# Mutating a minibinder against a Chloroflexota cupin

The target is a cupin from an unclassified member of the Chloroflexota.

Target sequence: MLVQAVEPVIYEDIEALIKDIPPESIVSRTILKTEYGNVTLFGFDAGQSLSEHTSTRPAIMHFLRGEATVTLDEQVVDARPGTWIHMAAGQKHGILARTTVVMLLLLFNATE

Starting minibinder: RNFTEDDLIYEQEKDDGGFIRIFYDEEENRIYVFYVFGDDPPQFLMSAPKVSDSYEYFEGLADLA

Folding the sequences together gives this model.
């Protein structure tokens, strides 16, 4: 199998890729899929939630729009635009969107 | 609501041997996302209207979970 040359991926305004979030919905856009991880942009309508659980891979949540309550193990974080959270594999977390929320998820694969 | 294997529209194995499973309720046009490990009761994670039929949409939800 030939390895193809990889061109840079550029989004001048990545938040703008989520235009409409239907009522009660969670929407997503694939941003990047690589050998070392995936990047996905999510939109949550207000009130939508991800129940508290653990993830098998380390991740970064980067909030771009809106406000959310994020639980992280025994902490509660008030996420807002600019909030950036690294989670190790196995850390417990949950999300409750208090407003419409746009969040970038960076999910890392094991590289070693 | 009770889901069967016929309702399963997406599945992703996680590194720990568990699975993210996404079920579709056609009457509501809603999906329900669960984490499942062995014989343990499924753990509900999220539900929402189904806004896309694409594999990438479901894969993204599984990555979020």

All structures here were generated by a model, and the effects on binding were predicted from those interfaces rather than measured.

## Trial 1: Gln43Lys

Gln43, on the binder's fourth strand, made a hydrogen bond to the backbone of target Glu52. Lysine in its place was predicted to be tolerated, and the starting design remained the parent. Lys43 made the same bond, probably because either long side chain can donate a hydrogen bond to a backbone carbonyl.

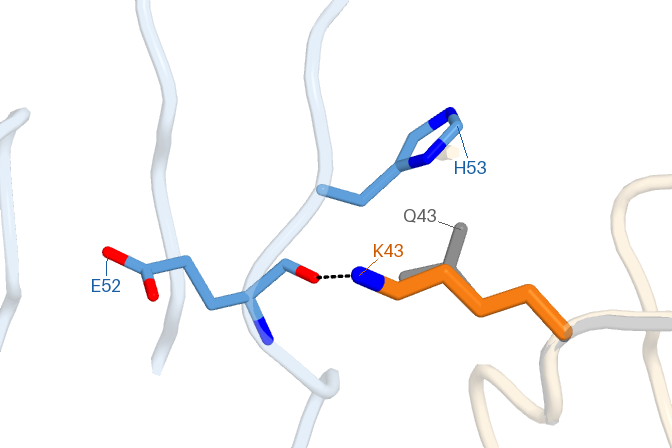
Gln43Lys beside target Glu52 and His53, with the old side chain in gray, the new one in orange and target residues in blue. Throughout, dashed lines are the polar contacts of just the one model drawn; the text follows the consensus of the predictions, so the two can differ.

## Trial 2: Met46Ile + Leu64Lys

Met46, on the fourth strand, grazed target Ile26, Ser49 and Leu50, while Leu64, on the binder's helix, rested against target Phe42, Phe44 and Leu50. The pair was computed to be unfavorable and was discarded. The binder adopted a different pose, in which Ile46 brushed target Ile26, Val27 and Ser28 and Lys64 had no lasting contact. A charge would suit leucine's hydrophobic patch poorly, although either mutation could have contributed.

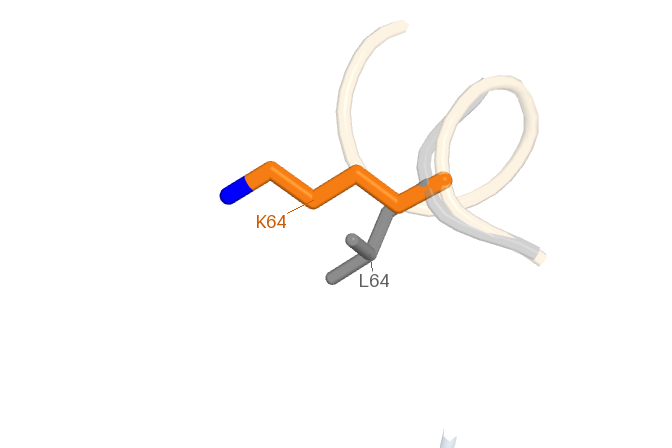
Leu64Lys, with the old binder overlaid on the new pose and no target residue near enough to draw.

## Trial 3: Lys14Ser

Lys14, on the binder's first strand, lay just within reach of target Thr56. Shortening it to serine was predicted to be neutral, so the parent stayed. Ser14 was similarly peripheral, and the salt bridge to target Arg57 passed from binder Asp15 to Asp63. The lysine had apparently contributed little.

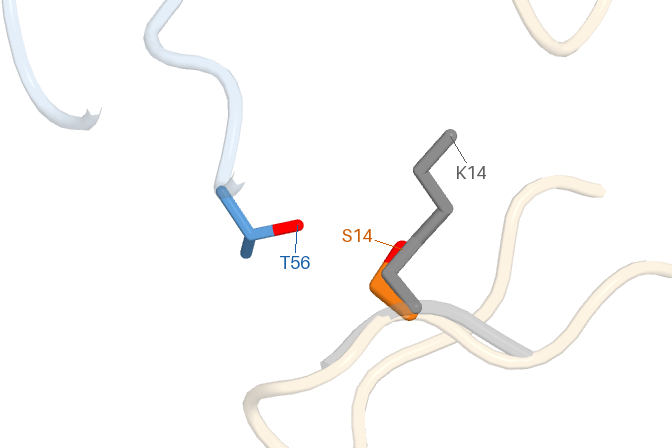
Lys14Ser near target Thr56.

## Trial 4: Phe44Met + Asp63Trp

The binder's Phe44, on the fourth strand, skimmed target Ser51. Asp63, on the helix, hydrogen-bonded to target Asn38 and leaned on Leu107. Together the mutations were predicted to be tolerated, but were not kept. Met44 remained marginal, Trp63 spread across target Lys33, Asn38 and Leu107, and binder Met46 met target Ile26. The broader packing may have offset the lost hydrogen bond.

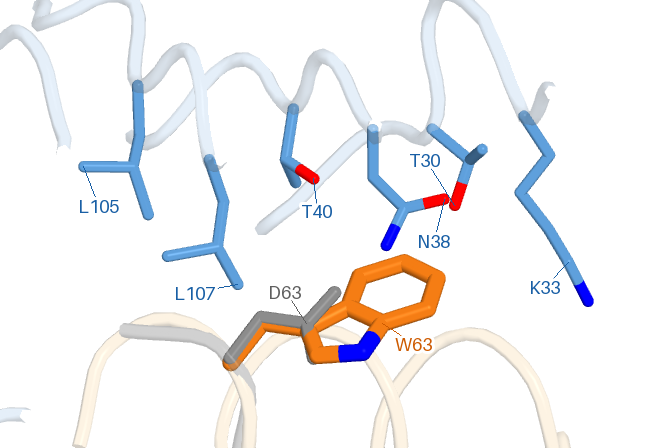
Asp63Trp among target Thr30, Lys33, Asn38, Thr40, Leu105 and Leu107.

## Trial 5: Ser47Lys

Ser47, on the fourth strand, had only a glancing contact with target Gln48. The change to lysine was predicted to be advantageous, and this design became the parent. The backbone of Lys47 hydrogen-bonded to Gln48, and binder Met46 settled against target Ile26. Because the new bond came from the main chain, any benefit of the side chain was probably indirect, perhaps through the seating of the strand.

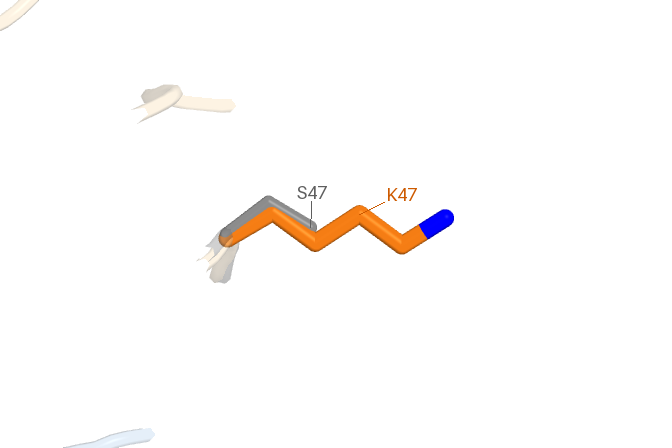
Ser47Lys, with no target residue close enough to be shown.

## Trial 6: Pro49Lys

Further along that strand, Pro49 lay against target Glu24 and Ser25. Lysine here was computed to be favorable and was carried forward. Lys49 stayed against Glu24 and added a hydrogen bond between their backbones. Binder Val51 also reached target Val27, while Met46 let go of target Ile26. Proline has no backbone NH and restricts the chain's shape, so removing it probably allowed the backbones to pair.

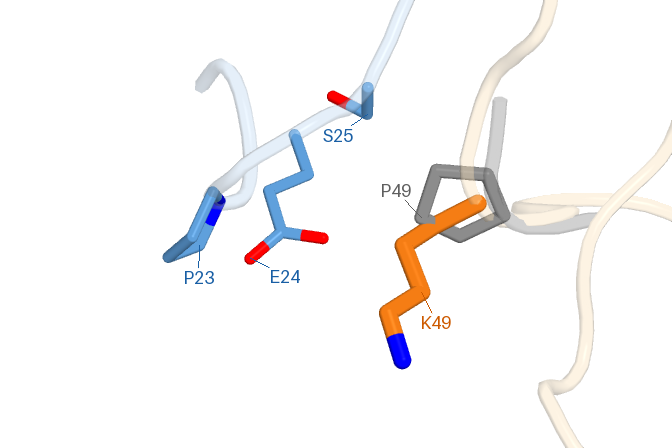
Pro49Lys next to target Pro23, Glu24 and Ser25.

## Trial 7: Leu64Ser

In the parent, binder Leu64 covered target Phe42, Phe44 and Leu50. Serine was predicted to be damaging, and leucine was retained. Ser64 reached only Phe42, and the contacts of binder Leu61 with target Ile26 and binder Asp63 with target Leu107 disappeared. Asp63 gained a salt bridge to target Lys33, and binder Met46 regained Ile26, but these evidently did not compensate. As with the earlier lysine, a polar residue seemed a poor match for this hydrophobic patch.

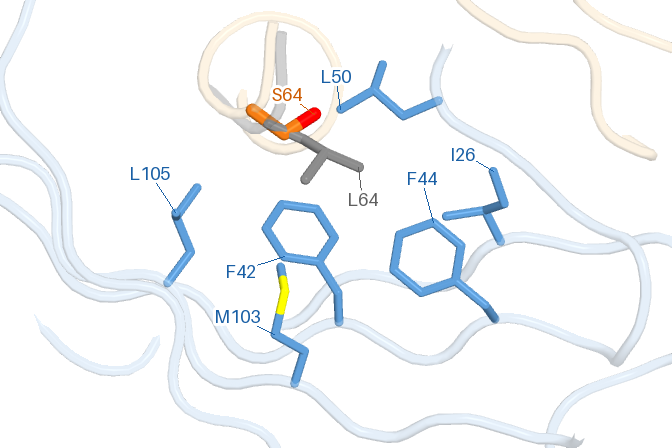
Leu64Ser facing target Ile26, Phe42, Phe44, Leu50, Met103 and Leu105.

## Trial 8: Phe44Ser

This mutation removed the ring of binder Phe44, which made only slight contact with target Ser51. It was computed to make little difference and was not adopted. The backbone of Ser44 hydrogen-bonded to Ser51, and binder Met46 touched target Ile26 and Leu50. Together with the earlier methionine, this suggested that the interface did not depend on an aromatic side chain here.

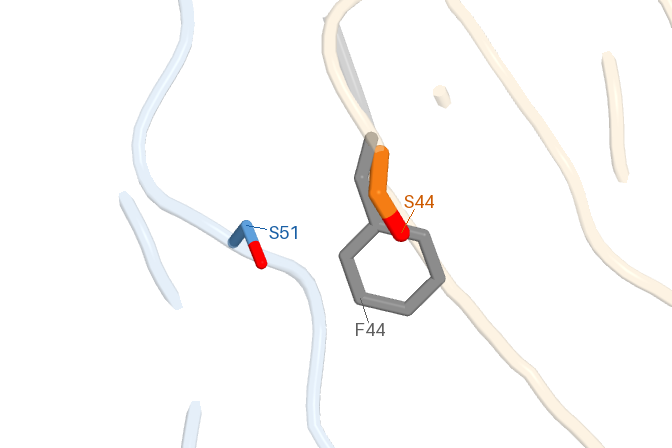
Phe44Ser alongside target Ser51.

## Trial 9: Pro41Glu + Lys47Ser

Pro41, in a binder loop, had no persistent contact with the target, while Lys47 bonded through its backbone to target Gln48. The combination was predicted to be tolerated, leaving the parent unchanged. Glu41 also stayed clear of the target, and Ser47 kept the backbone bond. That bond therefore did not need lysine in this background. The contacts do not explain why serine's return cost so little, and Glu41 may have masked a loss.

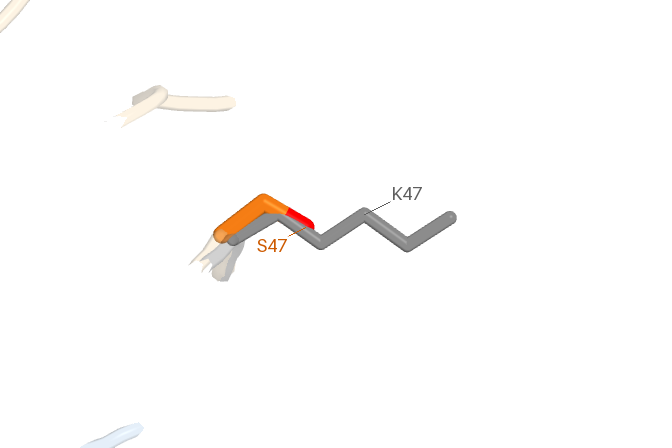
Lys47Ser, with no target residue within drawing range.

## Trial 10: Leu45Ile + Gly60Ala

Leu45, on the fourth strand, paired its backbone with that of target Ser51, made a further hydrogen bond to that serine and lay against target His53. Gly60, on the helix, was at the edge of contact with target Ser28, Thr40 and Phe42. This pair was predicted to be advantageous, and both mutations entered the parent.

Ile45 kept the backbone pairing and the His53 contact but lost the further bond. Ala60 rested on Phe42, and binder Met46 reached target Leu50. Isoleucine generally suits strands, while alanine stabilizes helices relative to glycine and adds a methyl group for packing. Either could have helped, as neither was tested alone.

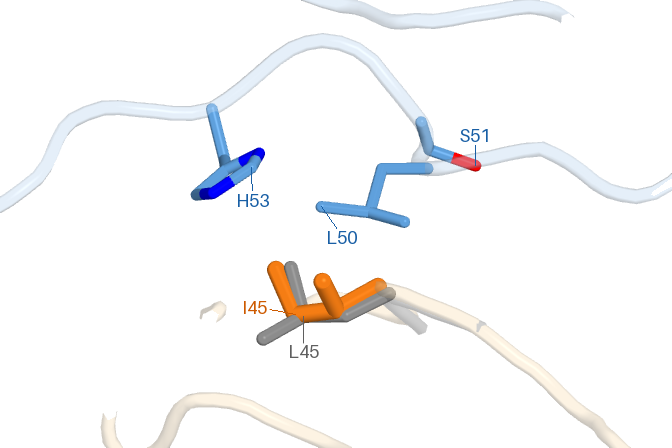
Leu45Ile with target Leu50, Ser51 and His53.

## Trial 11: Glu56Arg

Glu56, on the helix, sat against target Thr30 and hydrogen-bonded to it. Reversing its charge was computed to be neutral, and glutamate stayed. Arg56 preserved the packing but not the bond, which suggested that the bond was worth little or that the longer side chain made up for it.

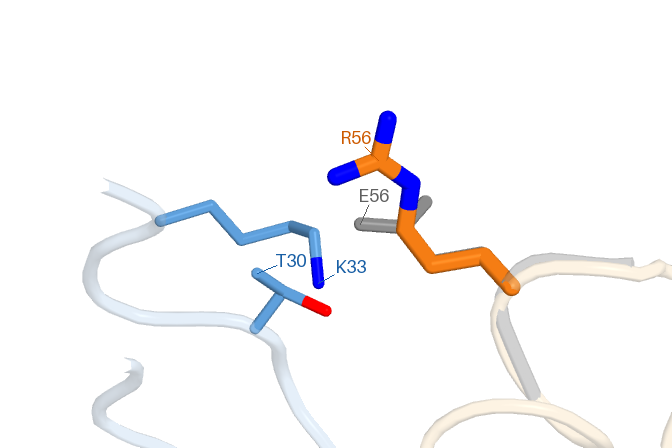
Glu56Arg close to target Thr30 and Lys33.

## Trial 12: Gln12Glu

Gln12, on the binder's first strand, made no consistent contact with the target. Glutamate was predicted to be tolerated, and the parent was unchanged. Glu12 found no partner either, so the added charge probably lay too far from the interface to matter.

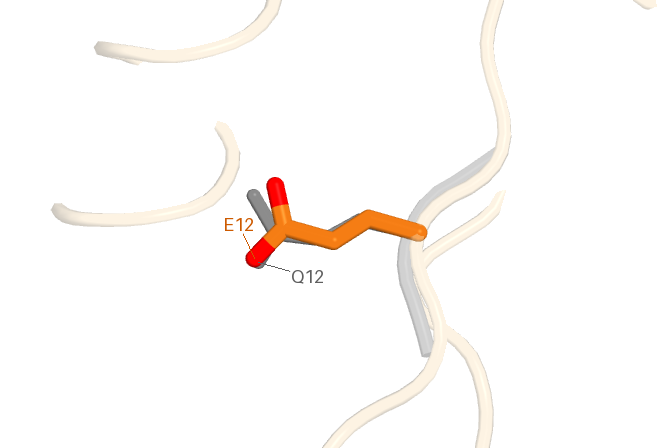
Gln12Glu, with no target residue nearby to display.

## Trial 13: Lys47Arg

The parent's Lys47 held target Gln48 through a backbone hydrogen bond. Exchanging it for arginine was computed to have no clear effect, so lysine remained. Arg47 made the same bond, as might be expected of another long, flexible, positively charged residue.

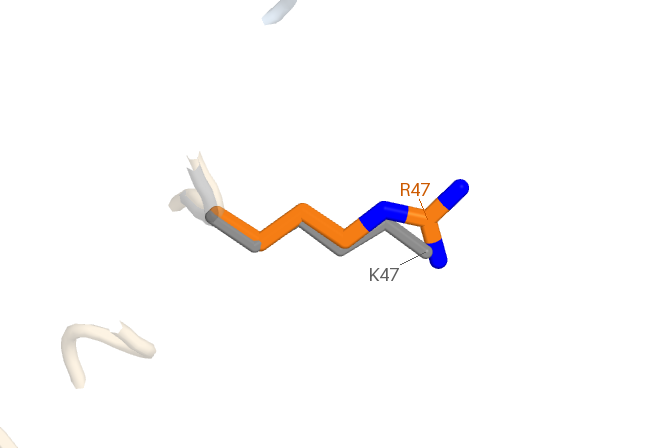
Lys47Arg, drawn without target residues because none is close enough.

## Trial 14: Tyr57Met + Asp63Phe

On the binder's helix, Tyr57 hydrogen-bonded to the backbone of target Ile26, while Asp63 bonded to target Asn38 and touched Leu107. The double mutation was predicted to be damaging and was dropped. Met57 lay against target Val27 and Phe63 against Asn38 and Leu107, with neither hydrogen bond surviving. Since an aromatic residue at 63 had been tolerated in trial 4, the loss of the tyrosine hydroxyl is a plausible cause, but this trial did not separate the two.

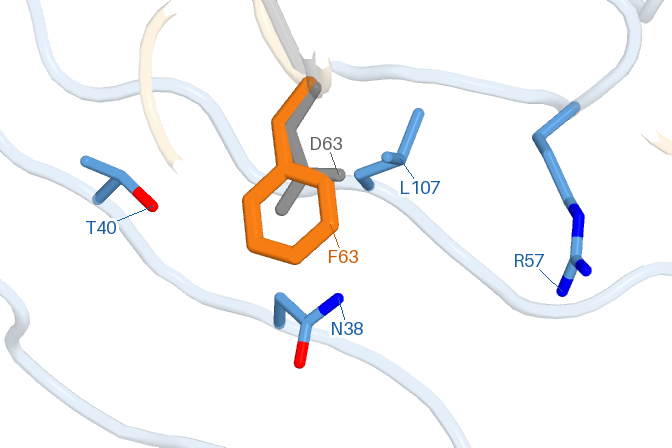
Asp63Phe amid target Asn38, Thr40, Arg57 and Leu107.

## Trial 15: Lys47Tyr

Here an aromatic residue replaced binder Lys47, whose contact with target Gln48 ran through its backbone. The result was computed to be unfavorable, and the parent stood. Tyr47 still made the backbone bond, so the contacts do not account for the decline. A bulky ring may suit this site less well than the more water-loving lysine, arginine and serine.

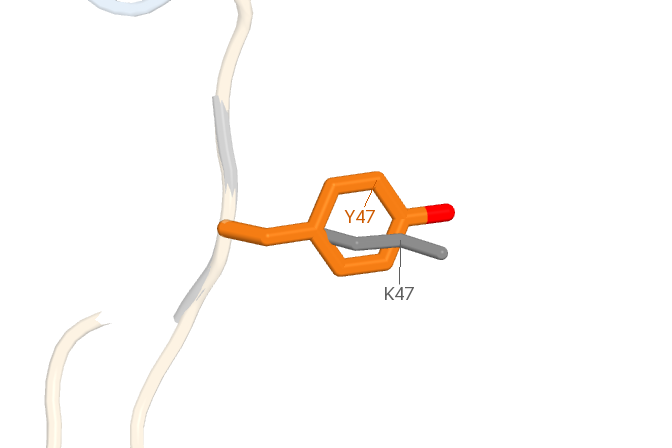
Lys47Tyr, with no target residue near enough to appear.

## Trial 16: Ala65Asn

Ala65, the binder's last residue, made a backbone hydrogen bond to target His53. Asparagine was predicted to be severely damaging and was rejected. Asn65 touched His53 but no longer bonded to it, and binder Ala48 lost target Ile26. Binder Ile45 gained a backbone bond to target Ser51, and Met46 met Ile26, without rescuing the design. The larger side chain may have pushed the chain end out of its bonding position.

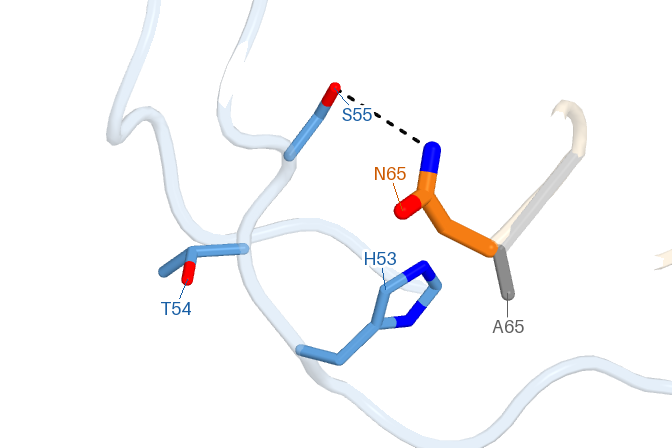
Ala65Asn by target His53, Thr54 and Ser55.

## Trial 17: Lys49Ala

Binder Lys49 lay against target Glu24, with their backbones hydrogen-bonded. Trimming it to alanine was predicted to be tolerated, though lysine stayed in the parent. Ala49 kept the backbone bond and shifted its packing to target Ser25. This supported the inference that the gain in trial 6 came from removing proline, with lysine's charge mattering little.

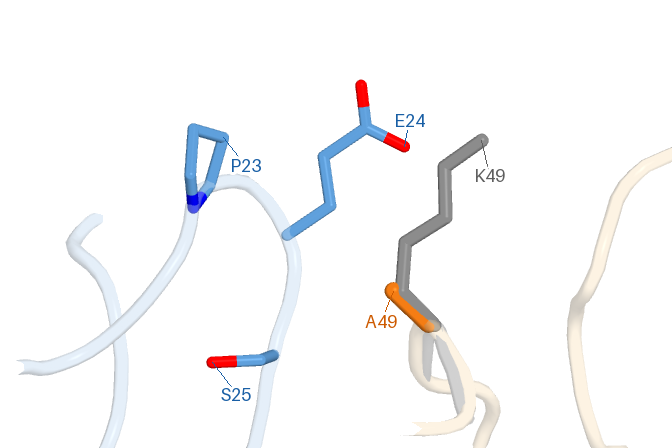
Lys49Ala adjacent to target Pro23, Glu24 and Ser25.

## Trial 18: Glu59Tyr

Glu59, on the helix, formed a salt bridge with target Lys33. With tyrosine there, the design was computed to be about as favorable as the parent, which was kept. Tyr59 lay along Lys33 and hydrogen-bonded to target Asn38. These contacts plausibly replaced what the salt bridge had provided.

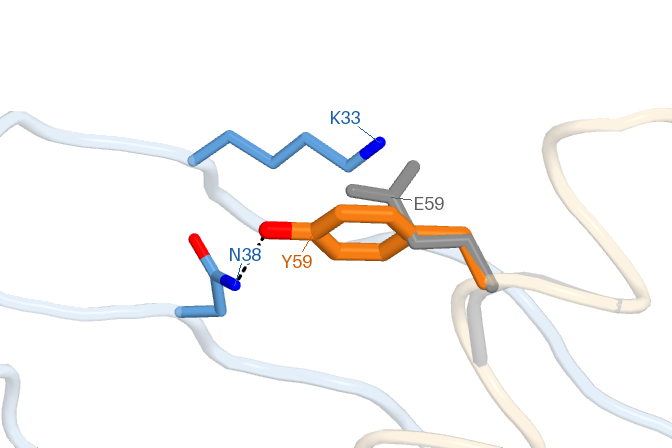
Glu59Tyr with target Lys33 and Asn38.

## Trial 19: Lys47Leu

Binder Lys47, with its backbone bond to target Gln48, was replaced by a purely hydrophobic residue. Leucine was predicted to be highly damaging and was not carried forward. The complex could not be modelled reliably, so no new contacts can be described and the cause is uncertain. Taken with tyrosine, the result suggested that this position disfavors bulky hydrophobic side chains.

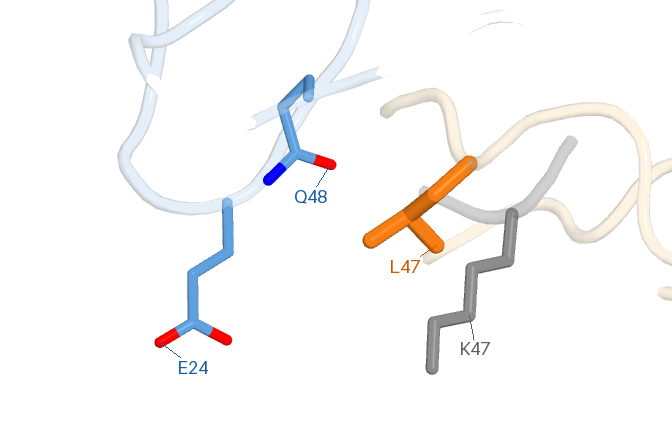
Lys47Leu near target Glu24 and Gln48.

## The final design

The best design was the parent established in trial 10, carrying Leu45Ile + Ser47Lys + Pro49Lys + Gly60Ala. It was predicted to be far more favorable than the starting design, and its interface was modelled with confidence.

Final sequence: RNFTEDDLIYEQEKDDGGFIRIFYDEEENRIYVFYVFGDDPPQFIMKAKKVSDSYEYFEALADLA

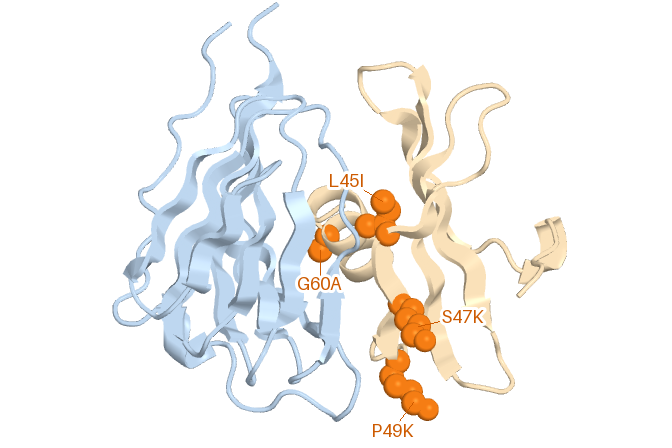
The whole final complex, with the target in pale blue, the binder in pale orange and side chains that differ from the start as orange spheres.

## What this target wants from a binder

The predictions favor a binder strand that hydrogen-bonds through its backbone, from position 45 to target Ser51, from 47 to target Gln48 and from 49 to target Glu24. At 49, lysine and alanine both served, and proline is best avoided. At 47, lysine and arginine were favored, and serine was tolerated in one combination, whereas tyrosine and especially leucine were damaging.

On the helix, the predictions favor hydrophobic cover for target Phe42, Phe44 and Leu50, supplied by binder Leu64; serine and lysine there belonged to poorer designs. Ala60 also met Phe42, though it shares its credit with Ile45. Binder Tyr57, bonded to the backbone of target Ile26, appears worth keeping, on the evidence of a double mutation. At the chain end, the predictions strongly favor a small alanine at 65, bonded to target His53, over asparagine.

Binder positions 12, 14, 43, 44, 56 and 59 accepted the substitutions tried, as did 41 in combination, and 63 accepted tryptophan in one pair. Changes there brought no clear predicted gain, so the predictions favor attending first to backbone pairing, the hydrophobic patch and the fit of the chain end.